Biochemist: Which surface of the target, a DUF1987 domain-containing protein from a Flavobacteriales bacterium, does this minibinder cover?

The target sequence is MPSINTRLRSVQYIGPPNMDPILELSPTEKTPAVTIDPGRGLFVITGCSIPENADRFYGPIQDMAERYVLAPVPTTTLHVELTYFNSSSSKYLLDLMKLLADLNASGRSSVVLEWWYAKGDLDMKEAGEDYRSLLDMPVKLKARDM

The starting binder is DEEEIEELLERYRRMFFRQILMLYLRMKEARRRGEGDDYASPYERERLEELMRAYDAVRRLRRRMRRR

Folding the sequences together gives this model.
Amino acid sequence: MPSINTRLRSVQYIGPPNMDPILELSPTEKTPAVTIDPGRGLFVITGCSIPENADRFYGPIQDMAERYVLAPVPTTTLHVELTYFNSSSSKYLLDLMKLLADLNASGRSSVVLEWWYAKGDLDMKEAGEDYRSLLDMPVKLKARDM
Amino acid sequence: DEEEIEELLERYRRMFFRQILMLYLRMKEARRRGEGDDYASPYERERLEELMRAYDAVRRLRRRMRRR
């Protein structure tokens, strides 16, 4: 009976785990360093975010995150550690955060945002608190010693 | 009096931030529903840019006041 073979092929056609390669972007004076490791569920953004074209900078990052959520690993961490960001960056950061918050709500991955800020940097601490108030996922605010 | 200015600037910072993100989310929702971003989007884009400039300016001012 070909139906049994069809059912087995359907079950066997489960896409591979997310084994996409690691994305690494070097920092510049205006753009942060970025590491995305899909196999470990790790998104790391560190440095300064004042890109001249935020859409162009964040677009590939968002595209990769959109692919990741189709086949996530069981735990996902977004680590954001910025010394400064401008308003244009803030909305693209929100896009990424909301995509991952939706993933968390789906139950397909346990997601946490770690918002790191330099101890005494009230501006960045307040920004983290603002994002936390807007998101339906765990947000851990972490002070870093300088 | 400087304390009153700082409190006002914090209030504006938070207000601008929330308005930026709420307007941005609204514009995205309208695009998803197929309303497009033709006519209304140019107005909303201009307003969003104004809010973004104001937010950035308030934050720069607050940093100078705090770090002197």
């Amino acid at each position: 009976m070909p139906s049994i073979n069809t059912r087995l092929r359907s079950v066997q056609y489960i896409g591979p785990p997310n084994m996409d390669p690691i994305l690494e972007l070097s920092p510049t004076e205006k753009t942060p360093a970025v590491t995305i490791d899909p196999g470990r569920g790790l998104f790391v953004i560190t440095g300064c975010s004042i890109p001249e074209n935020a859409d162009r900078f964040y677009g590939p990052i968002q595209d990769m995150a959109e692919r990741y959520v189709l086949a996530p690993v069981p735990t996902t961490t977004l680590h954001v550690e910025l010394t400064y960001f401008n308003s244009s960056s803030s909305k693209y950061l929100l896009d990424l955060m909301k995509l991952l918050a939706d993933l968390n709500a789906s139950g397909r991955s346990s997601v946490v945002l770690e918002w790191w800020y330099a101890k005494g940097d009230l501006d960045m601490k307040e920004a983290g608190e603002d994002y936390r108030s807007l998101l339906d996922m765990p947000v851990k605010l972490k002070a870093r010693d300088m | 009096d400087e304390e009153e200015i700082e409190e006002l600037l914090e209030r504006y910072r938070r207000m601008f931030f929330r308005q930026i993100l709420m307007l941005y989310l609204r514009m995205k929702e309208a695009r998803r529903r197929g309303e497009g971003d033709d006519y209304a989007s140019p107005y909303e884009r201009e307003r969003l840019e104004e809010l973004m400039r104001a937010y950035d300016a308030v934050r720069r001012l607050r940093r100078r006041m705090r770090r002197r």

Structural biologist: Its two helices cover a loop and helix running from Tyr84 to Lys98, and a largely acidic helix from Leu122 to Leu134. Residues numbered 84 and above are the target's here, while the binder's run only to 68. Every structure and binding effect we discuss is computed, with none measured.

Biochemist: What do the mutations K28A and R66V do?

Structural biologist: Together they are predicted to be harmful. Lys28 gives up its salt bridge to the target's Asp95, and Arg66 its bridge to Glu126 and contact with Leu122. Neither short replacement keeps a partner, and either loss could be responsible.

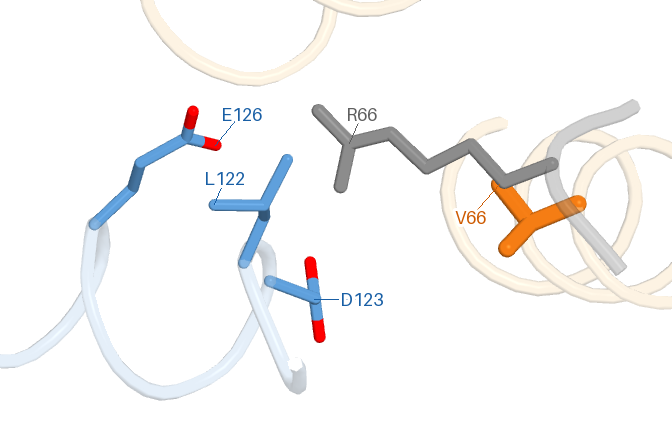
R66V near target Leu122, Asp123 and Glu126, with the old side chain gray, the new one orange and target residues blue. Dashes in these pictures mark polar contacts in a single prediction; the text counts only contacts that most of the models share.

Biochemist: And R13T, M52Y, Y55F and R59A?

Structural biologist: Predicted binding is much weaker. Positions 52 and 55 still meet the target's Ser87, but removing the arginines costs bridges to Asp123, Glu126 and Asp130, plus a hydrogen bond to the Phe85 backbone. No single mutation can be blamed.

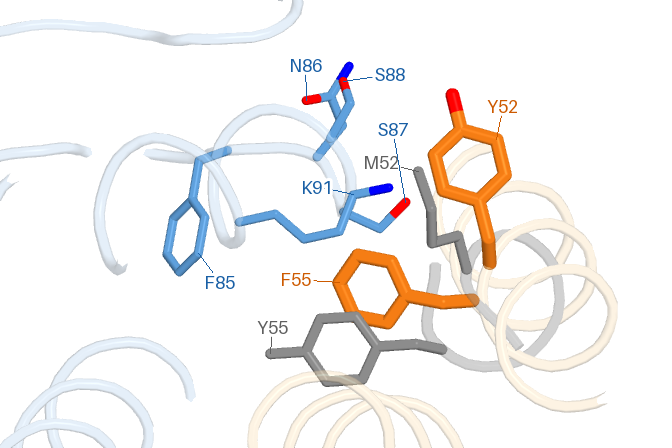
M52Y and Y55F beside target Ser87, Ser88 and Lys91.

Biochemist: What about D56Q with R63L?

Structural biologist: That candidate is predicted to bind more weakly. Asp56 hydrogen-bonds to both the backbone and side chain of the target's Ser87, whereas glutamine keeps only the backbone bond. A short carboxylate probably suits this spot at the start of a target helix, though Leu63 also loses most of the contact with Tyr84.

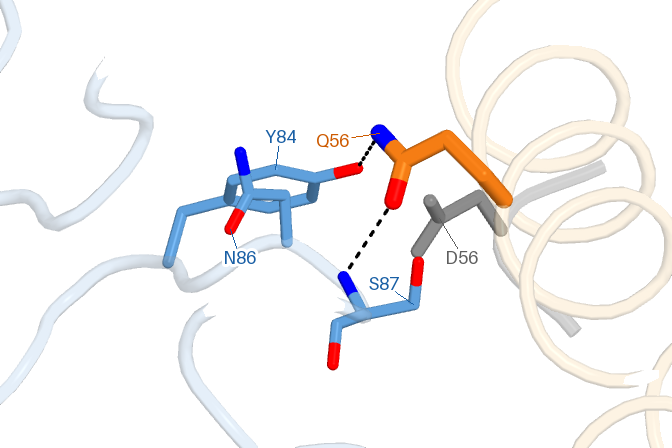
D56Q with target Tyr84, Asn86 and Ser87.

Biochemist: How do L21M, Y24K, L48M and R63D fare?

Structural biologist: They are predicted to be very harmful. The binder cannot be placed reliably, so its new contacts are unknown. Originally Leu21 sits against the target's hydrophobic Leu94, Tyr131 and Leu134, and Tyr24 lies by Lys91, which might repel a lysine.

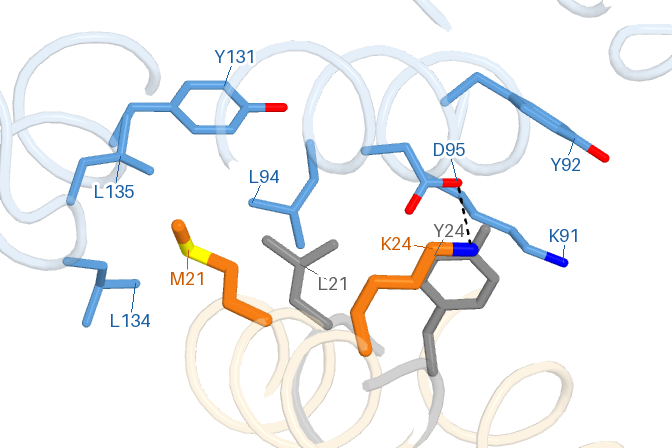
L21M and Y24K with target Lys91, Leu94, Asp95 and Tyr131.

Biochemist: And Y24H alone?

Structural biologist: It is predicted to be helpful, making this the best design so far. Like tyrosine, histidine rests against the target's Lys91 and hydrogen-bonds to Asp95. The binder's Phe17 picks up Ser90, but the contacts don't clearly explain the gain.

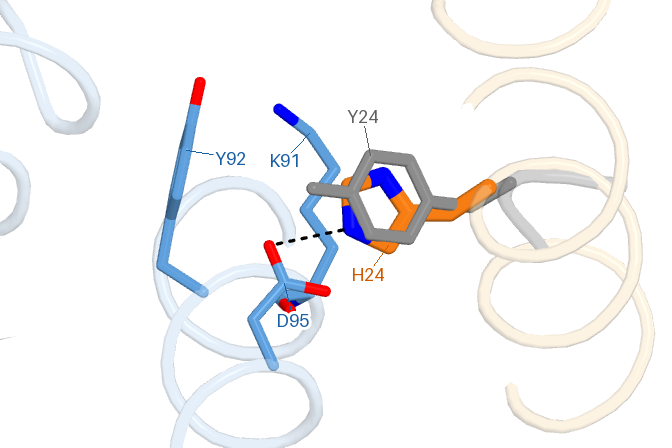
Y24H beside target Lys91, Tyr92 and Asp95.

Biochemist: With His24 carried forward, what do L48K and R59K do?

Structural biologist: Predicted binding is about the same, so neither is kept. Lys48 brings a like charge near the target's Lys91. Lys59 retains the bond to the Phe85 backbone but loses the Asp123 bridge, which the binder's Arg13 takes up, perhaps compensating.

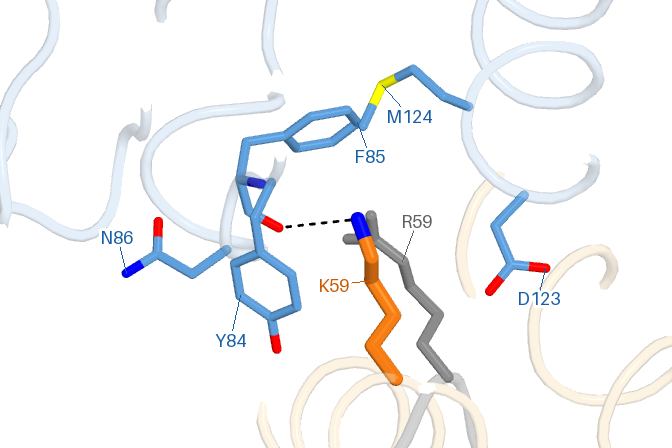
R59K near target Tyr84, Phe85 and Asp123.

Biochemist: What happens with Y55R and R66N?

Structural biologist: The candidate is predicted to bind far more weakly. Arg55 offers the target's Ser87 a hydrogen bond in place of a ring, and Asn66 has no lasting partner. The binder's Met52 and Arg59 also lose hydrogen bonds, suggesting that the second helix sits less snugly.

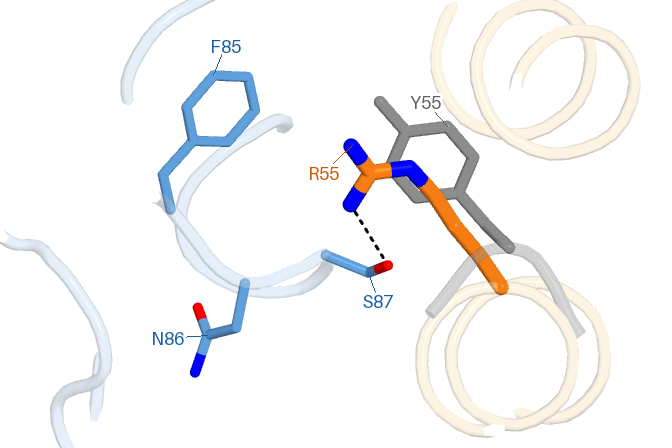
Y55R with target Phe85, Asn86 and Ser87.

Biochemist: And E10Q?

Structural biologist: It is predicted to be harmless, with no gain to carry forward. Glutamine replaces a like-charge approach to the target's Glu126 with a hydrogen bond, which apparently counts for little.

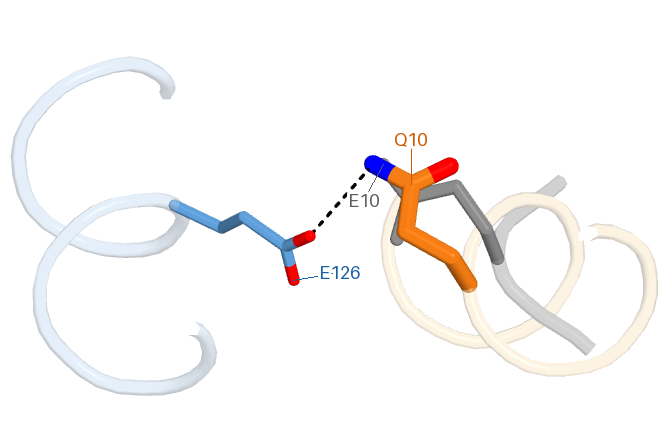
E10Q beside target Glu126.

Biochemist: What does Y55I do by itself?

Structural biologist: Predicted binding is much weaker. Isoleucine only grazes the target's Ser87, and the binder's Met52 and Asp56 each lose a hydrogen bond to that serine. I infer that a broad ring supports this arrangement in a way that hydrophobicity alone cannot.

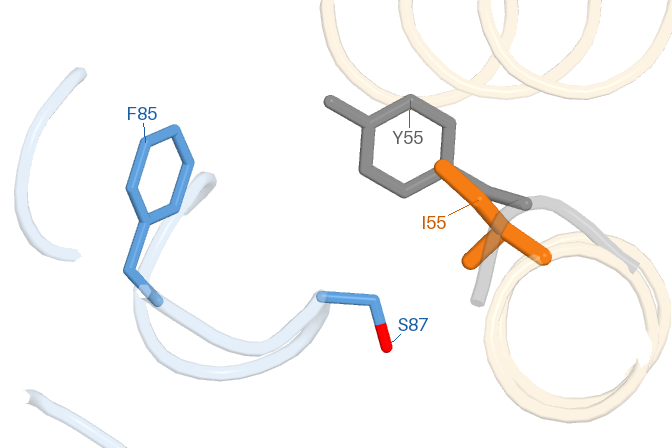
Y55I near target Phe85 and Ser87.

Biochemist: How about F17Y, R18N, L21E and R66N?

Structural biologist: That set is predicted to be very harmful, and it yields no dependable binding geometry. Phe17 and Leu21 previously cover the patch around the target's Tyr131. Burying a glutamate there is probably costly, although the mutations aren't separated.

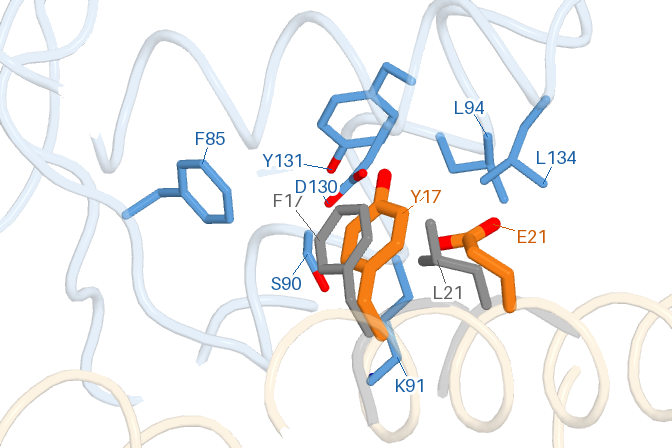
F17Y and L21E, laid onto the earlier design's pose, near target Phe85, Leu94 and Tyr131.

Biochemist: And R66M alone?

Structural biologist: Predicted binding is essentially unchanged. Methionine stays against the target's Leu122 while giving up the Glu126 salt bridge.

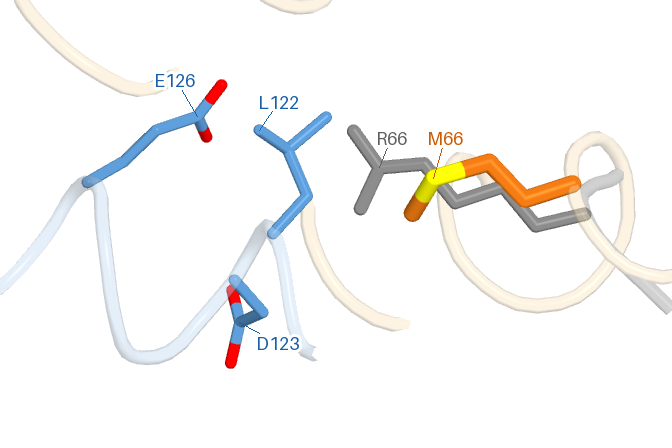
R66M with target Leu122, Asp123 and Glu126.

Biochemist: What about a shorter side chain there, R66A?

Structural biologist: That too is predicted to be harmless, even with both contacts gone. Arg66 stays but looks dispensable, which casts suspicion on K28A and Y55R in the earlier pairs.

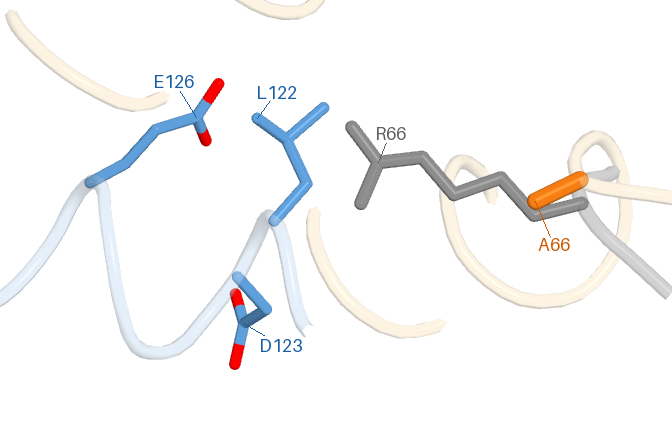
R66A with target Leu122, Asp123 and Glu126.

Biochemist: What do E10R and R59Q give?

Structural biologist: This candidate is predicted to bind more tightly and becomes the best design so far. Arg10 turns the like-charge approach to the target's Glu126 into a salt bridge. Gln59 keeps Tyr84 but loses Phe85 and Asp123, and the binder's Arg13 bridges to Asp123 instead. Better charge matching is plausible, but neither mutation is isolated.

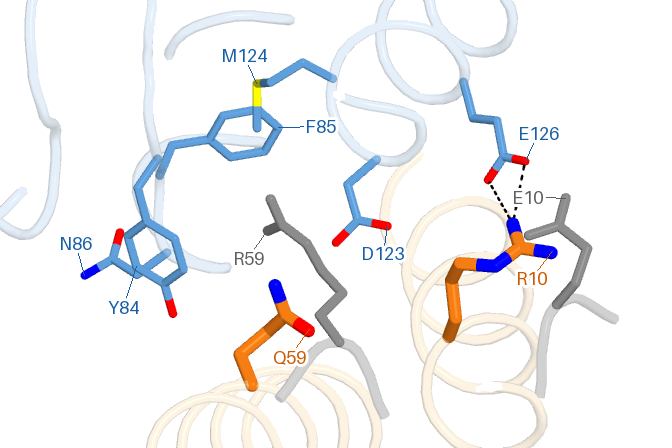
R59Q and E10R near target Tyr84, Phe85, Asp123 and Glu126.

Biochemist: Building on that pair, what about R10N and F17Y?

Structural biologist: Predicted binding is far weaker. Asn10 loses the Glu126 bridge. Tyr17 keeps all of phenylalanine's target neighbors and adds a hydrogen bond to Tyr131, which may not repay the cost of taking its hydroxyl out of water. Either mutation could dominate.

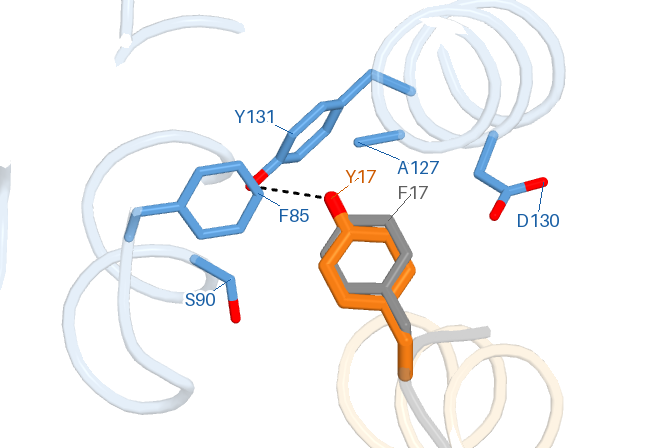
F17Y among target Phe85, Ser90, Ala127, Asp130 and Tyr131.

Biochemist: And R14H, H24P, L25Y and Y55H?

Structural biologist: They are predicted to be very harmful together. His14 lacks arginine's bridges to the target's Glu126, Glu129 and Asp130. Positions 24 and 25 let go of Lys91, Asp95 and Lys98, and His55 hardly reaches Ser87. Proline may also distort the binder's first helix.

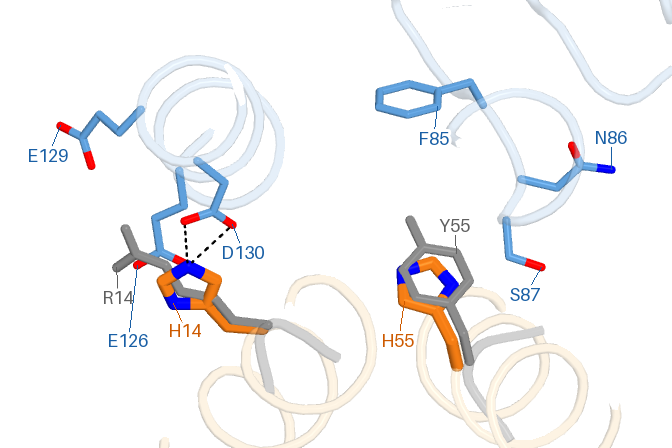
R14H and Y55H with target Ser87, Glu126, Glu129 and Asp130.

Biochemist: How does R18H with L21F compare?

Structural biologist: It is predicted to bind much more weakly. His18 loses arginine's bridge to the target's Asp130. Phe21 meets the same residues as leucine, but its bulk may shift the helix, since the binder's Arg13 and Arg14 change contacts too.

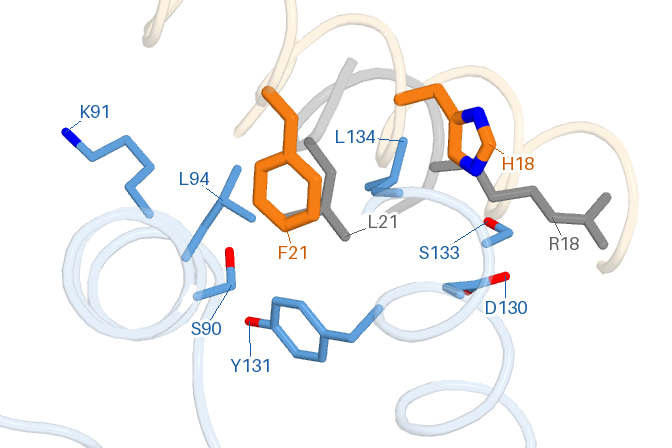
L21F and R18H near target Leu94, Asp130, Tyr131 and Leu134.

Biochemist: What about I20N?

Structural biologist: That mutation is predicted to be harmful. Isoleucine only brushes the target's Ser87, Ser90 and Lys91, while asparagine hydrogen-bonds to Ser90. The binder's Met52, however, loses contact with Lys91. Perhaps Ile20 supports the surrounding packing, and asparagine also favors helices less.

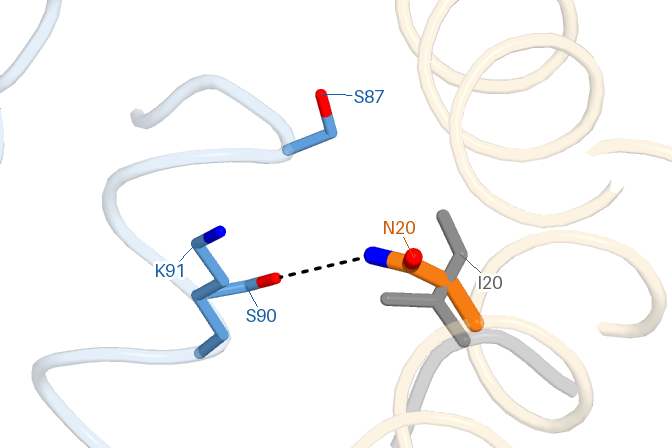
I20N beside target Ser87, Ser90 and Lys91.

Biochemist: And E2D, L21I, K28M and Y55F?

Structural biologist: Predicted binding is stronger, and all four are kept. Ile21 retains the target's Tyr131 and Leu134, exchanging Ser90 and Leu94 for Asp130. Met28 gives up the Asp95 salt bridge but lies along Leu94, Asp95 and Lys98. Phe55 adds Phe85 to its contacts with Asn86 and Ser87, and position 2 stays off the interface. Broader nonpolar contact may explain the gain, with no single mutation earning the credit.

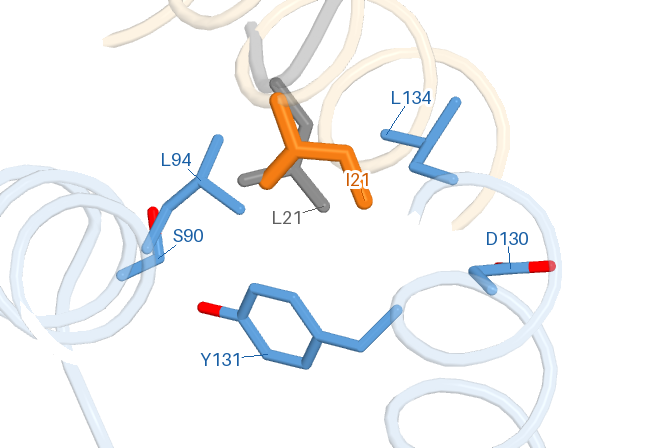
L21I among target Ser90, Leu94, Asp130, Tyr131 and Leu134.

Biochemist: From there, what do M52Q and F55P do?

Structural biologist: The pair is predicted to be very harmful. Gln52 keeps its backbone bond to the target's Ser87 and adds a hydrogen bond to Lys91, but loses methionine's close fit against Ser87 and Ser88. Pro55 surrenders nearly all the ring's contacts and probably strains the helix.

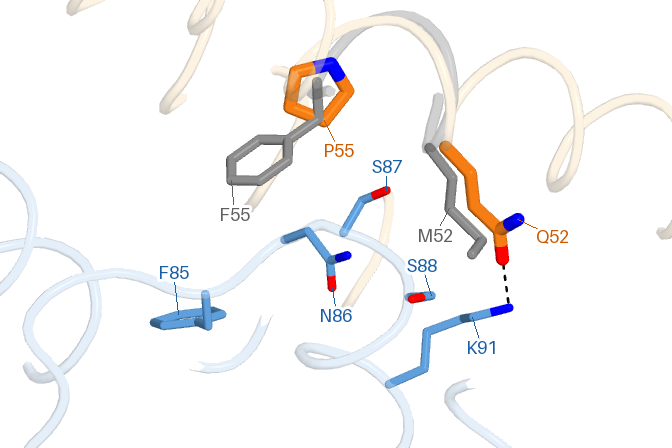
M52Q and F55P near target Phe85, Ser87, Ser88 and Lys91.

Biochemist: Which design is best overall?

Structural biologist: The one carrying E2D, E10R, L21I, Y24H, K28M, Y55F and R59Q, which is predicted to bind far more tightly than the starting binder, in a confidently modelled complex.

Its sequence is DDEEIEELLRRYRRMFFRQIIMLHLRMMEARRRGEGDDYASPYERERLEELMRAFDAVQRLRRRMRRR

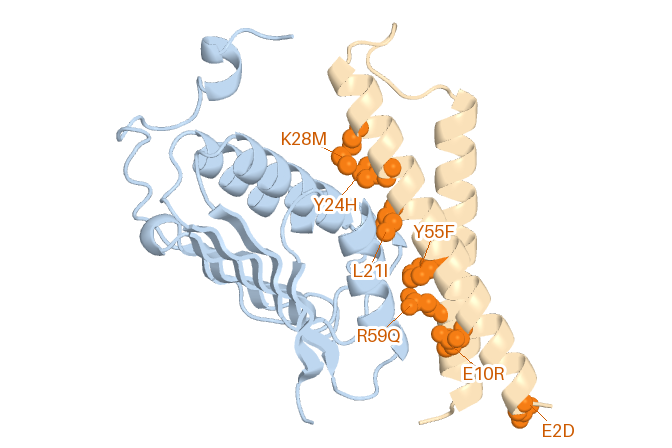
The whole final complex, with the target pale blue, the binder pale orange and side chains that differ from the start as orange spheres.

Biochemist: So what does this target want from a binder?

Structural biologist: On the first helix, the predictions favor a nonpolar center, with Phe17 and an aliphatic residue at 21 against the target's Tyr131, and Ile20 alongside. On one side, His24 hydrogen-bonds to Asp95, while Leu25 and Met28 cover the area around Lys98. On the other, arginines at 10, 14 and 18 face the acidic Glu126, Glu129 and Asp130.

On the second helix, they favor surrounding the target's Ser87 with Met52, Asp56 and a phenylalanine or tyrosine at 55. Position 59 accepts arginine, lysine or glutamine in the combinations seen, and 66 needs no target contact.

They argue most directly against replacing the ring at 55 with isoleucine, or Ile20 with asparagine. Combined mutations also caution against prolines in the helices, added polarity at 17, and charge or bulk at 21. An extra hydrogen bond is no assurance of tighter predicted binding, especially when it comes at the expense of nonpolar packing.